The target is a host attachment protein from the Parcubacteria group, possibly a single domain of it: MKISQKFPQFEKEKALIIVAGRLETDFHIAFGGEITKVASFKITKPRYSDREGFVARASGGKAVSGGPSYSIDKEKINSDFLKVFKEKIKPFSQDKKIGRVYLFAESHVVNEIQKFLPVNLKNKIKEVVRGNYSKNHLFDLLEIISAKRS

The starting design is a 91-residue helical minibinder: SERERELEREDRRLKKEVGVIYHSISDLMEALGGDASDLQPFVDNLDEMLMSAYDEDNIEERVAKLRDAEKFAKFVLAKLERREEEVEEAQ

In silico complex, binder last:
């Protein structure tokens, strides 16, 4: 995707833009006036809706989703997220042309991501934008990056 | 002015809606791969529309361009969703 002339063109060095949502993360490289999604992953969420509907029809008894079950699944979702993130970030730590890192993530995810970032990438973080931006268009993200640099 | 604040709210609303639709389009294009390659020109046109909208400094013109982009994005998404159904039925 071409970067609009309104935004930074990233001519000197690659920028790694990490967009971590609740169940997914996208990795973008911005360089030479172009931005491209170069990696992504998604975490399979629990089947609470299917589970509730299926059990209610099959047994005539009631299965209750939520409560303790919800709390356990949230911890597993977070653990699975960080495991996959650690695997997916490794190739970027080996790319010496990456000179800038931008991280879009919610506060609790930011702390965990920073623990697992290789030192060479952590030292290149230019901005941490707190929130879930997984559904924002890349131009919205570039607009935020541009505004914070002034 | 109140008019300007209304336009700013509409601008933000449209960008949010387009972002959601574009994410779904991107996911379907990836999932379908070669089965959706003939639909790539529609995505390319959407990309051009969004670049034109984001380059527009006049907020009234930008909102109009974003409304057009949203309508076209919904059209592209509907074509991809239909293609997904066709591929699933053939399996």
């Amino acid at each position: 995707m071409k970067i609009s002339q309104k935004f930074p063109q990233f001519e000197k060095e690659k920028a790694l833009i990490i967009v971590a949502g609740r169940l997914e993360t996208d990795f973008h490289i911005a360089f030479g006036g172009e931005i491209t999604k170069v990696a992504s992953f998604k975490i399979t969420k629990p089947r609470y809706s299917d589970r509730e509907g299926f059990v209610a029809r099959a047994s005539g008894g009631k299965a209750v989703s939520g409560g303790p079950s919800y709390s356990i699944d949230k911890e597993k979702i977070n653990s699975d997220f960080l495991k996959v993130f650690k695997e997916k970030i490794k190739p970027f730590s080996q790319d010496k042309k990456i000179g800038r890192v931008y991280l879009f993530a919610e506060s609790h995810v930011v702390n965990e991501i920073q623990k697992f970032l290789p030192v060479n990438l952590k030292n290149k973080i230019k901005e941490v934008v707190r929130g879930n931006y997984s559904k924002n268009h890349l131009f919205d993200l570039l607009e935020i990056i541009s505004a914070k640099r002034s | 002015s109140e008019r300007e604040r209304e336009l700013e709210r509409e601008d933000r609303r449209l960008k949010k809606e387009v972002g959601v639709i574009y994410h779904s389009i991107s996911d379907l294009m990836e999932a379908l791969g070669g089965d959706a390659s003939d639909l790539q020109p529609f995505v390319d046109n959407l990309d051009e529309m969004l670049m034109s909208a984001y380059d527009e400094d006049n907020i009234e013109e930008r909102v109009a361009k974003l409304r057009d982009a949203e309508k076209f994005a919904k059209f592209v998404l509907a074509k991809l969703e239909r293609r997904e159904e066709e591929v699933e039925e053939a399996q």

The site combines the target's N-terminal loop (M1 to F7), a second loop (S134 to H137), a helix carrying F139, D140 and E143, and strands carrying E24, K37, S40 and K42. The binder faces it mainly with helices 1 and 2. All structures and binding effects here are computational predictions, with no experimental measurements behind them.

Each trial mutates the baseline, the best design so far, and is compared with it. Mutations are always in the binder, and residues on the other side are marked as the target's.

Trial 1 combines H23N and L50F. H23 hydrogen-bonds to target E24 and rests against target K135, while L50 lies against target H137. Predicted binding is weaker, and no reliable pose emerges. Asparagine may be too short to replace the histidine, or phenylalanine too bulky for its space.

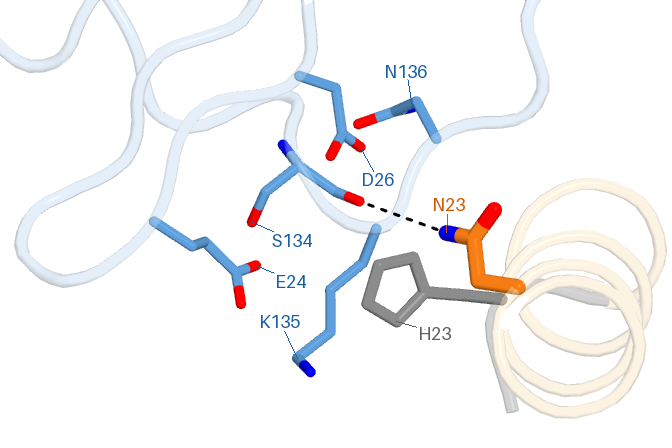
H23N is shown near target E24 and K135, with the old side chain gray, the new one orange and target residues blue. Only one of the repeated predictions is pictured each time, with dashes for its possible hydrogen bonds; only those that persist from model to model count as bonds in the text.

Trial 2 makes K15N, V20Y and S26Q. K15 forms a salt bridge with target E143, V20 shares a backbone hydrogen bond with target K135, and S26 grazes target K37. The result is a large predicted loss, with the binder's placement uncertain. Asparagine gives up the charge pair, and a tyrosine ring might push the two backbones apart.

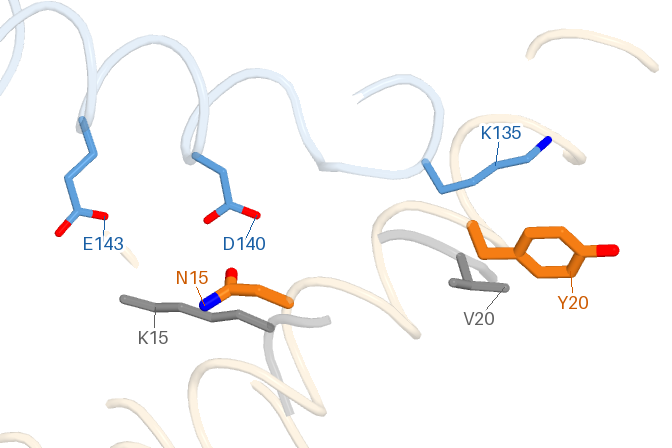
K15N and V20Y are shown with target K135, D140 and E143.

Trial 3 tests A31E alone, at a helix 1 position with no lasting target contact. Predicted affinity is essentially unchanged. The glutamate also finds no partner, which probably explains the indifference, although V20 now nestles against target K135. The starting design remains the baseline.

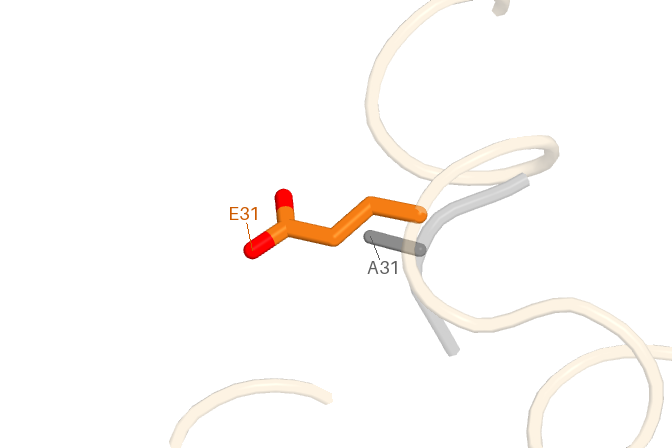
A31E is shown, with no target residue near enough to draw.

Trial 4 brings together G19H, H23E and Y54Q. G19 skims target K135 and H137, and H23 bonds to target E24. Y54 lies against target F139 and D140, hydrogen-bonding to the latter. The calculation disfavors the set and cannot place it confidently. Plausible costs include crowding at 19, repulsion between the new glutamate and target E24, and the missing ring at 54.

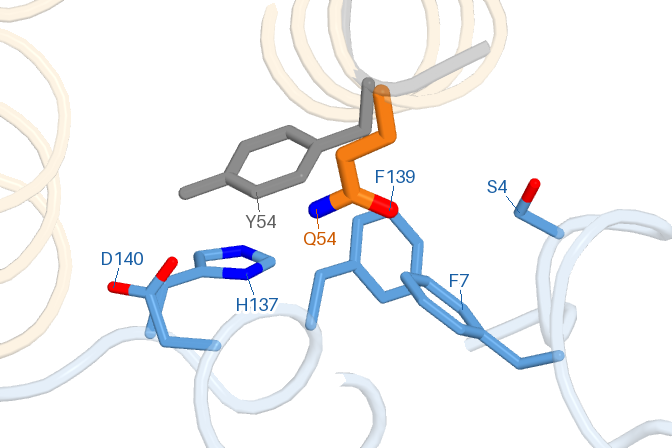
Y54Q is shown near target F7, F139 and D140, with the variant laid onto the baseline pose.

Trial 5 pairs Y22H with Y54L. Y22 sits against target M1 and H137, and Y54 against target F139 and D140. Predicted affinity is lower, and the pose is unresolved. Both replacements are smaller than tyrosine, so they may leave gaps over the target's nonpolar surface.

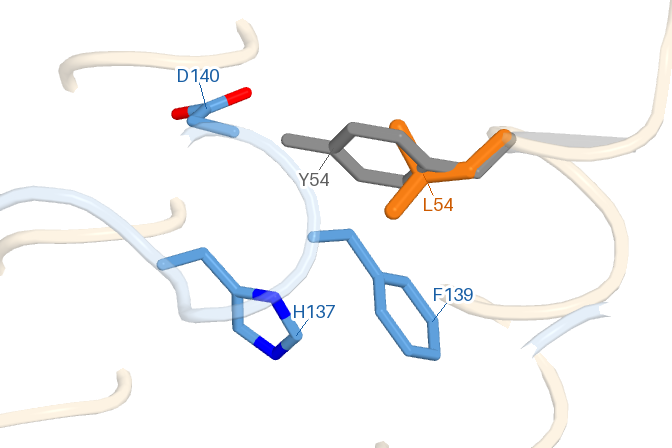
Y54L is shown near target H137, F139 and D140, with the variant laid onto the baseline pose.

Trial 6 introduces Y22R, D47T and D57A. Y22 covers target M1 and H137, D47 brushes target M1, and D57, in the loop after helix 2, forms a salt bridge with target K6. Predicted binding is much weaker, with no dependable model of the complex. A flexible, charged arginine may be a poor substitute for a flat ring, and alanine cannot pair with lysine.

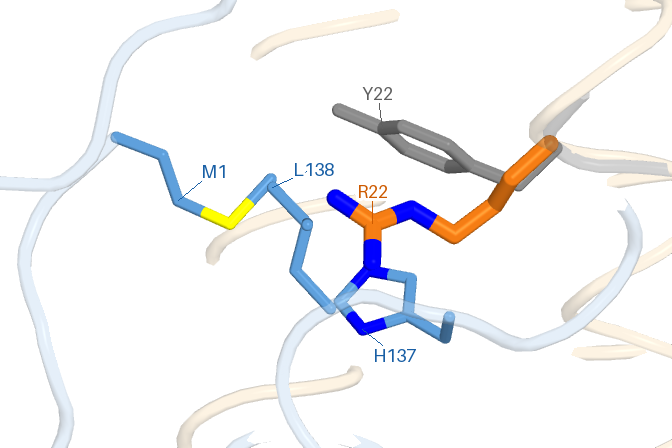
Y22R is shown near target M1, H137 and L138, with the variant laid onto the baseline pose.

Trial 7 consists of G19Q, E30L and D55A. G19 lies just within reach of target K135 and H137, E30 forms a salt bridge with target K37, and D55 hydrogen-bonds to target S4. A large predicted loss follows, and the pose is uncertain. Removing the acids sacrifices their polar interactions, while glutamine may need room that glycine does not.

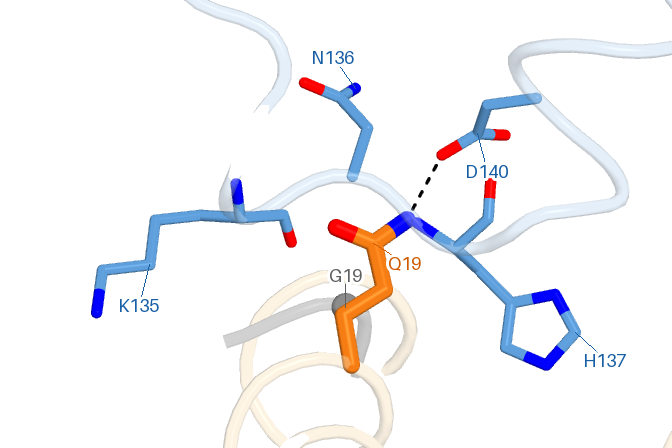
G19Q is shown with target K135, N136, H137 and D140.

Trial 8 makes V18I, S26E and L50I. V18 has no persistent target contact, S26 grazes target K37, and L50 rests on target H137. Predicted binding is stronger, and this variant becomes the baseline. I18 remains out of contact and E26 only brushes target K37, but I50 reaches target F139 as well as H137. Isoleucine branches closer to the backbone than leucine and may fit these rings better, though the gain belongs to the three mutations together.

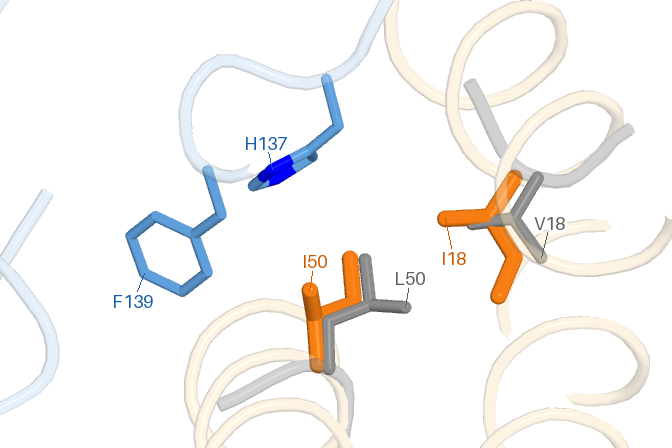
L50I and V18I are shown with target H137 and F139.

Trial 9 combines Y22L and D55E. Y22 contacts target M1 and H137, and D55 bonds to target S4. Predicted affinity is far lower, and no trustworthy pose is found. Both changes look conservative, yet leucine lacks the aromatic face, and glutamate's extra carbon may carry its acid group past the serine.

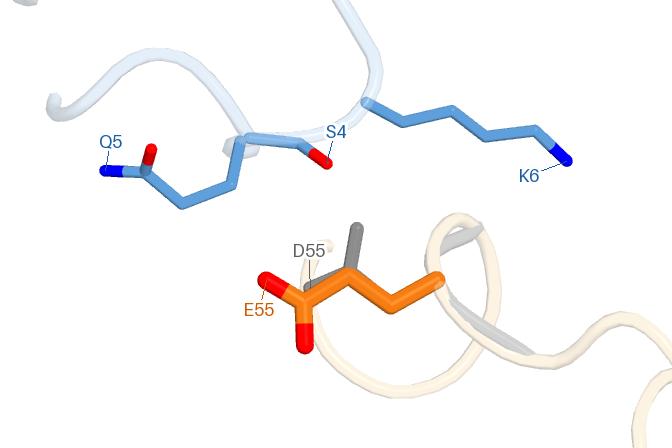
D55E is shown near target S4, Q5 and K6, with the variant laid onto the baseline pose.

Trial 10 changes only one residue, M51L. In the baseline, this helix 2 methionine lies against target K2, S4 and F139. The calculation favors the mutation, and it is carried forward. Leucine keeps the same partners, but its surroundings adjust. D55 gains a hydrogen bond to the backbone of target Q5, and Y54 trades its packing against target D140 for target F7 while keeping its hydrogen bond. D27 also ends up near the like-charged target E24. The shorter, less flexible leucine probably lets helix 2 settle more snugly against the target's N-terminal loop.

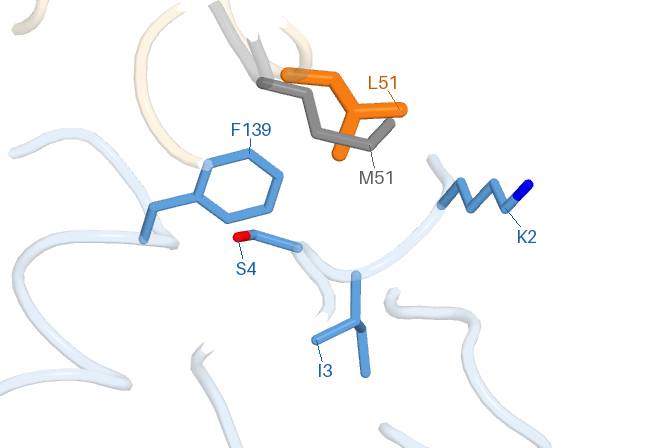
M51L is shown with target K2, I3, S4 and F139.

Trial 11 pairs G19N with D55E. G19 skims target K135, N136 and H137, while D55 nestles against target S4 and hydrogen-bonds to it and to the target Q5 backbone. The pair is strongly disfavored by the calculation, which yields no reliable pose. D55E has now appeared in two large losses, suggesting that length matters at 55, but crowding at 19 could also explain this one.

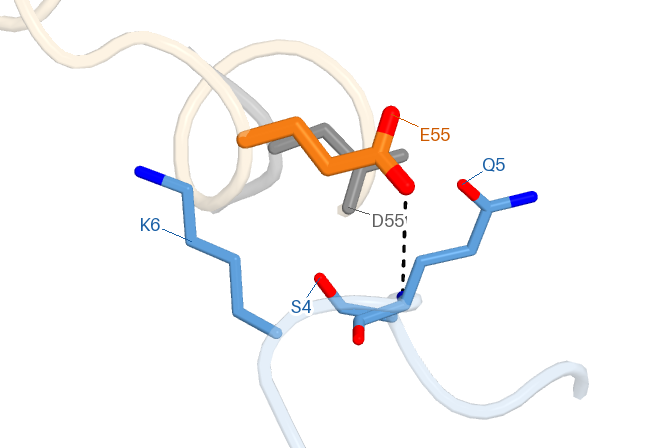
D55E is shown with target S4, Q5 and K6.

Trial 12 makes D27M and A31E. D27 forms a salt bridge with target K42 but also sits near the negative target E24, and A31 has no steady partner. There is a predicted gain, and both mutations join the baseline. M27 lightly touches target K42, and E31 contacts nothing consistently. Since A31E alone made no difference earlier, D27M is the likelier cause. Relief from repulsion may outweigh the lost salt bridge.

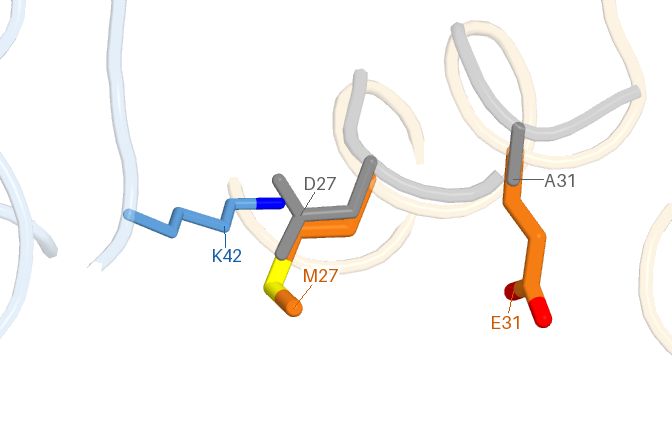
D27M and A31E are shown with target K42.

Trial 13 introduces E30D, I50E and L51N. E30 forms salt bridges with target K37 and K42, I50 rests on target H137 and F139, and L51 on target K2, S4 and F139. Predicted binding is weaker, and the binder adopts a different pose. D30 and E50 have no lasting contacts, and N51 merely grazes target R22. Polar residues probably cannot maintain the hydrophobic patch around target F139, and the shorter acid at 30 may contribute.

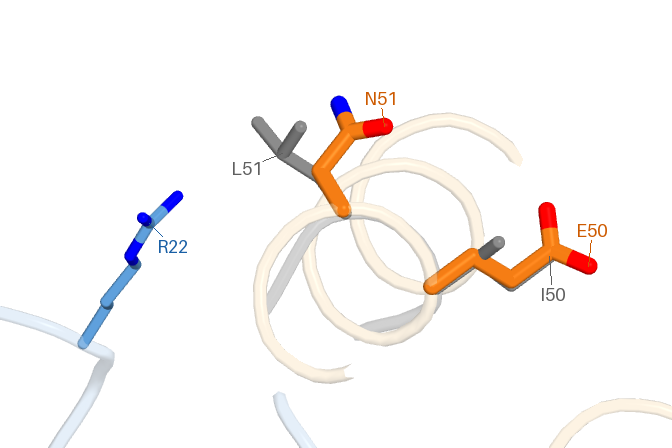
L51N and I50E are shown with target R22, with the old binder laid onto the new pose.

Trial 14 combines V20I and Y54Q. V20 makes the backbone hydrogen bond to target K135, and Y54 lies against target F7 and F139 while bonding to target D140. Predicted affinity falls sharply, leaving the pose in doubt. Glutamine can hydrogen-bond but has no ring to set against the phenylalanines. That seems the likelier cost, although extra bulk at 20 cannot be excluded.

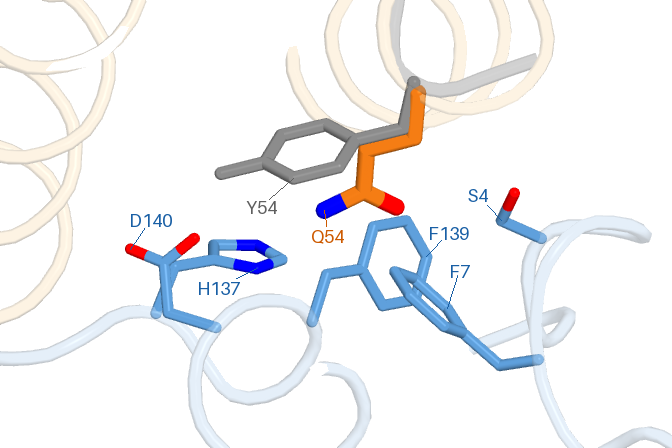
Y54Q is shown near target F7, F139 and D140, with the variant laid onto the baseline pose.

Trial 15 makes D55G and D57N. D55 bonds to target S4 and the target Q5 backbone, and D57 pairs with target K6. The outcome is a predicted loss. G55 only brushes target S4 and N57 has no stable partner, while Y54 regains its packing against target D140. The binder has probably loosened its hold on the N-terminal loop by giving up these polar links.

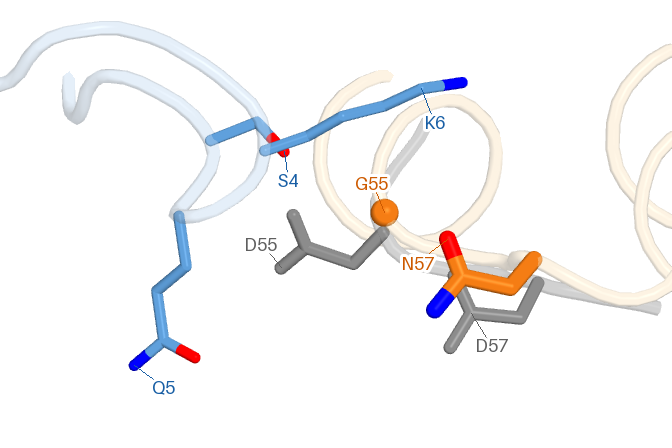
D55G and D57N are shown with target S4, Q5 and K6.

Trial 16 tests D55P alone, replacing the helix 2 aspartate that bonds to target S4 and Q5. Predicted binding is far weaker, and the binder cannot be placed with confidence. Proline cannot make those side-chain hydrogen bonds and also tends to disrupt helices, so the loss may reflect both contacts and fold.

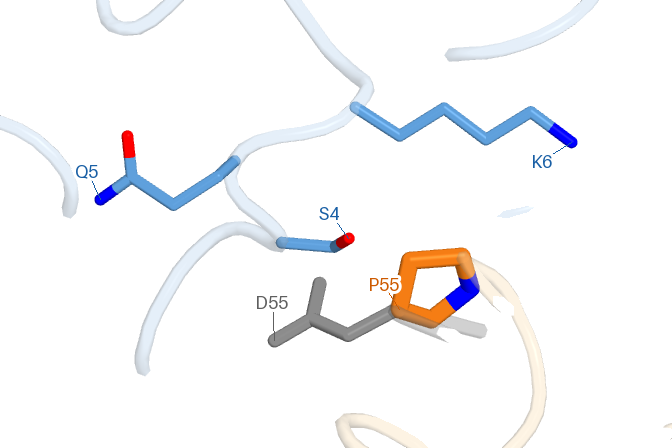
D55P is shown with target S4, Q5 and K6.

Trial 17 pairs S37A with N45K, both at helix 2 positions without steady target contacts. Predicted affinity is higher, and the pair enters the baseline. Neither new residue engages the target, so contacts do not explain the result. Alanine and lysine suit helices better than serine and asparagine, which may steady the binder.

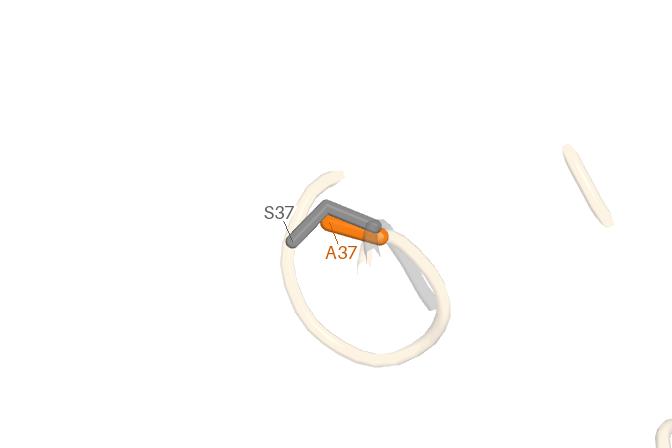
S37A is shown, with no target residue near enough to draw.

Trial 18 combines K15R and Y54F. K15 now only grazes target D140 and E143, while Y54 rests on target F7 and F139 and hydrogen-bonds to target D140. Predicted binding is about the same, so the baseline stands. R15 forms salt bridges with target D140 and E143, and F54 keeps the ring packing but loses the hydrogen bond. The effects may cancel, or both may be small.

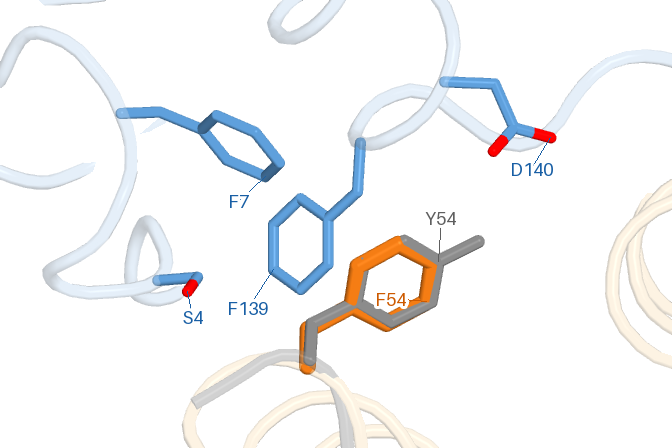
Y54F is shown with target S4, F7, F139 and D140.

The best design overall comes from trial 17 and carries V18I, S26E, D27M, A31E, S37A, N45K, L50I and M51L. Its predicted binding is much stronger than that of the starting design, and its interface is modelled with confidence.

Its sequence is: SERERELEREDRRLKKEIGVIYHSIEMLMEELGGDAADLQPFVDKLDEMILSAYDEDNIEERVAKLRDAEKFAKFVLAKLERREEEVEEAQ

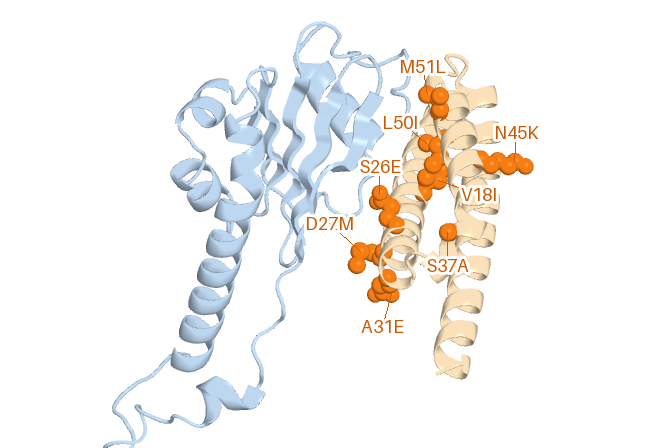
The final complex is shown with the target pale blue, the binder pale orange and side chains that differ from the start as orange spheres.

Against this target, the predictions favor a hydrophobic patch on helix 2 flanked by well-placed polar groups. Isoleucine at 50, leucine at 51 and an aromatic ring at 54 gather around target F139, with the ring also meeting target F7. The hydroxyl at 54 appears dispensable, at least alongside K15R. Aspartate is preferred at 55 for target S4 and the Q5 backbone, and at 57 for target K6.

On helix 1, the favored design keeps glycine at 19, valine at 20 with its backbone bond to target K135, tyrosine at 22 against target M1 and H137, and histidine at 23 for target E24. Glutamates at 26 and 30 pair with target K37 and K42 respectively, while an uncharged methionine at 27 lies along target K42. Helix-friendly residues away from the interface may also help.

The calculations argue against proline at 55 and, less directly, against other replacements there, larger residues at 19 or 20, replacing Y22, losing the ring at 54, polar residues at 50 and 51, and acids close to target E24. Apart from the proline, these warnings come from mutations tested in combination, so the contribution of each remains an inference.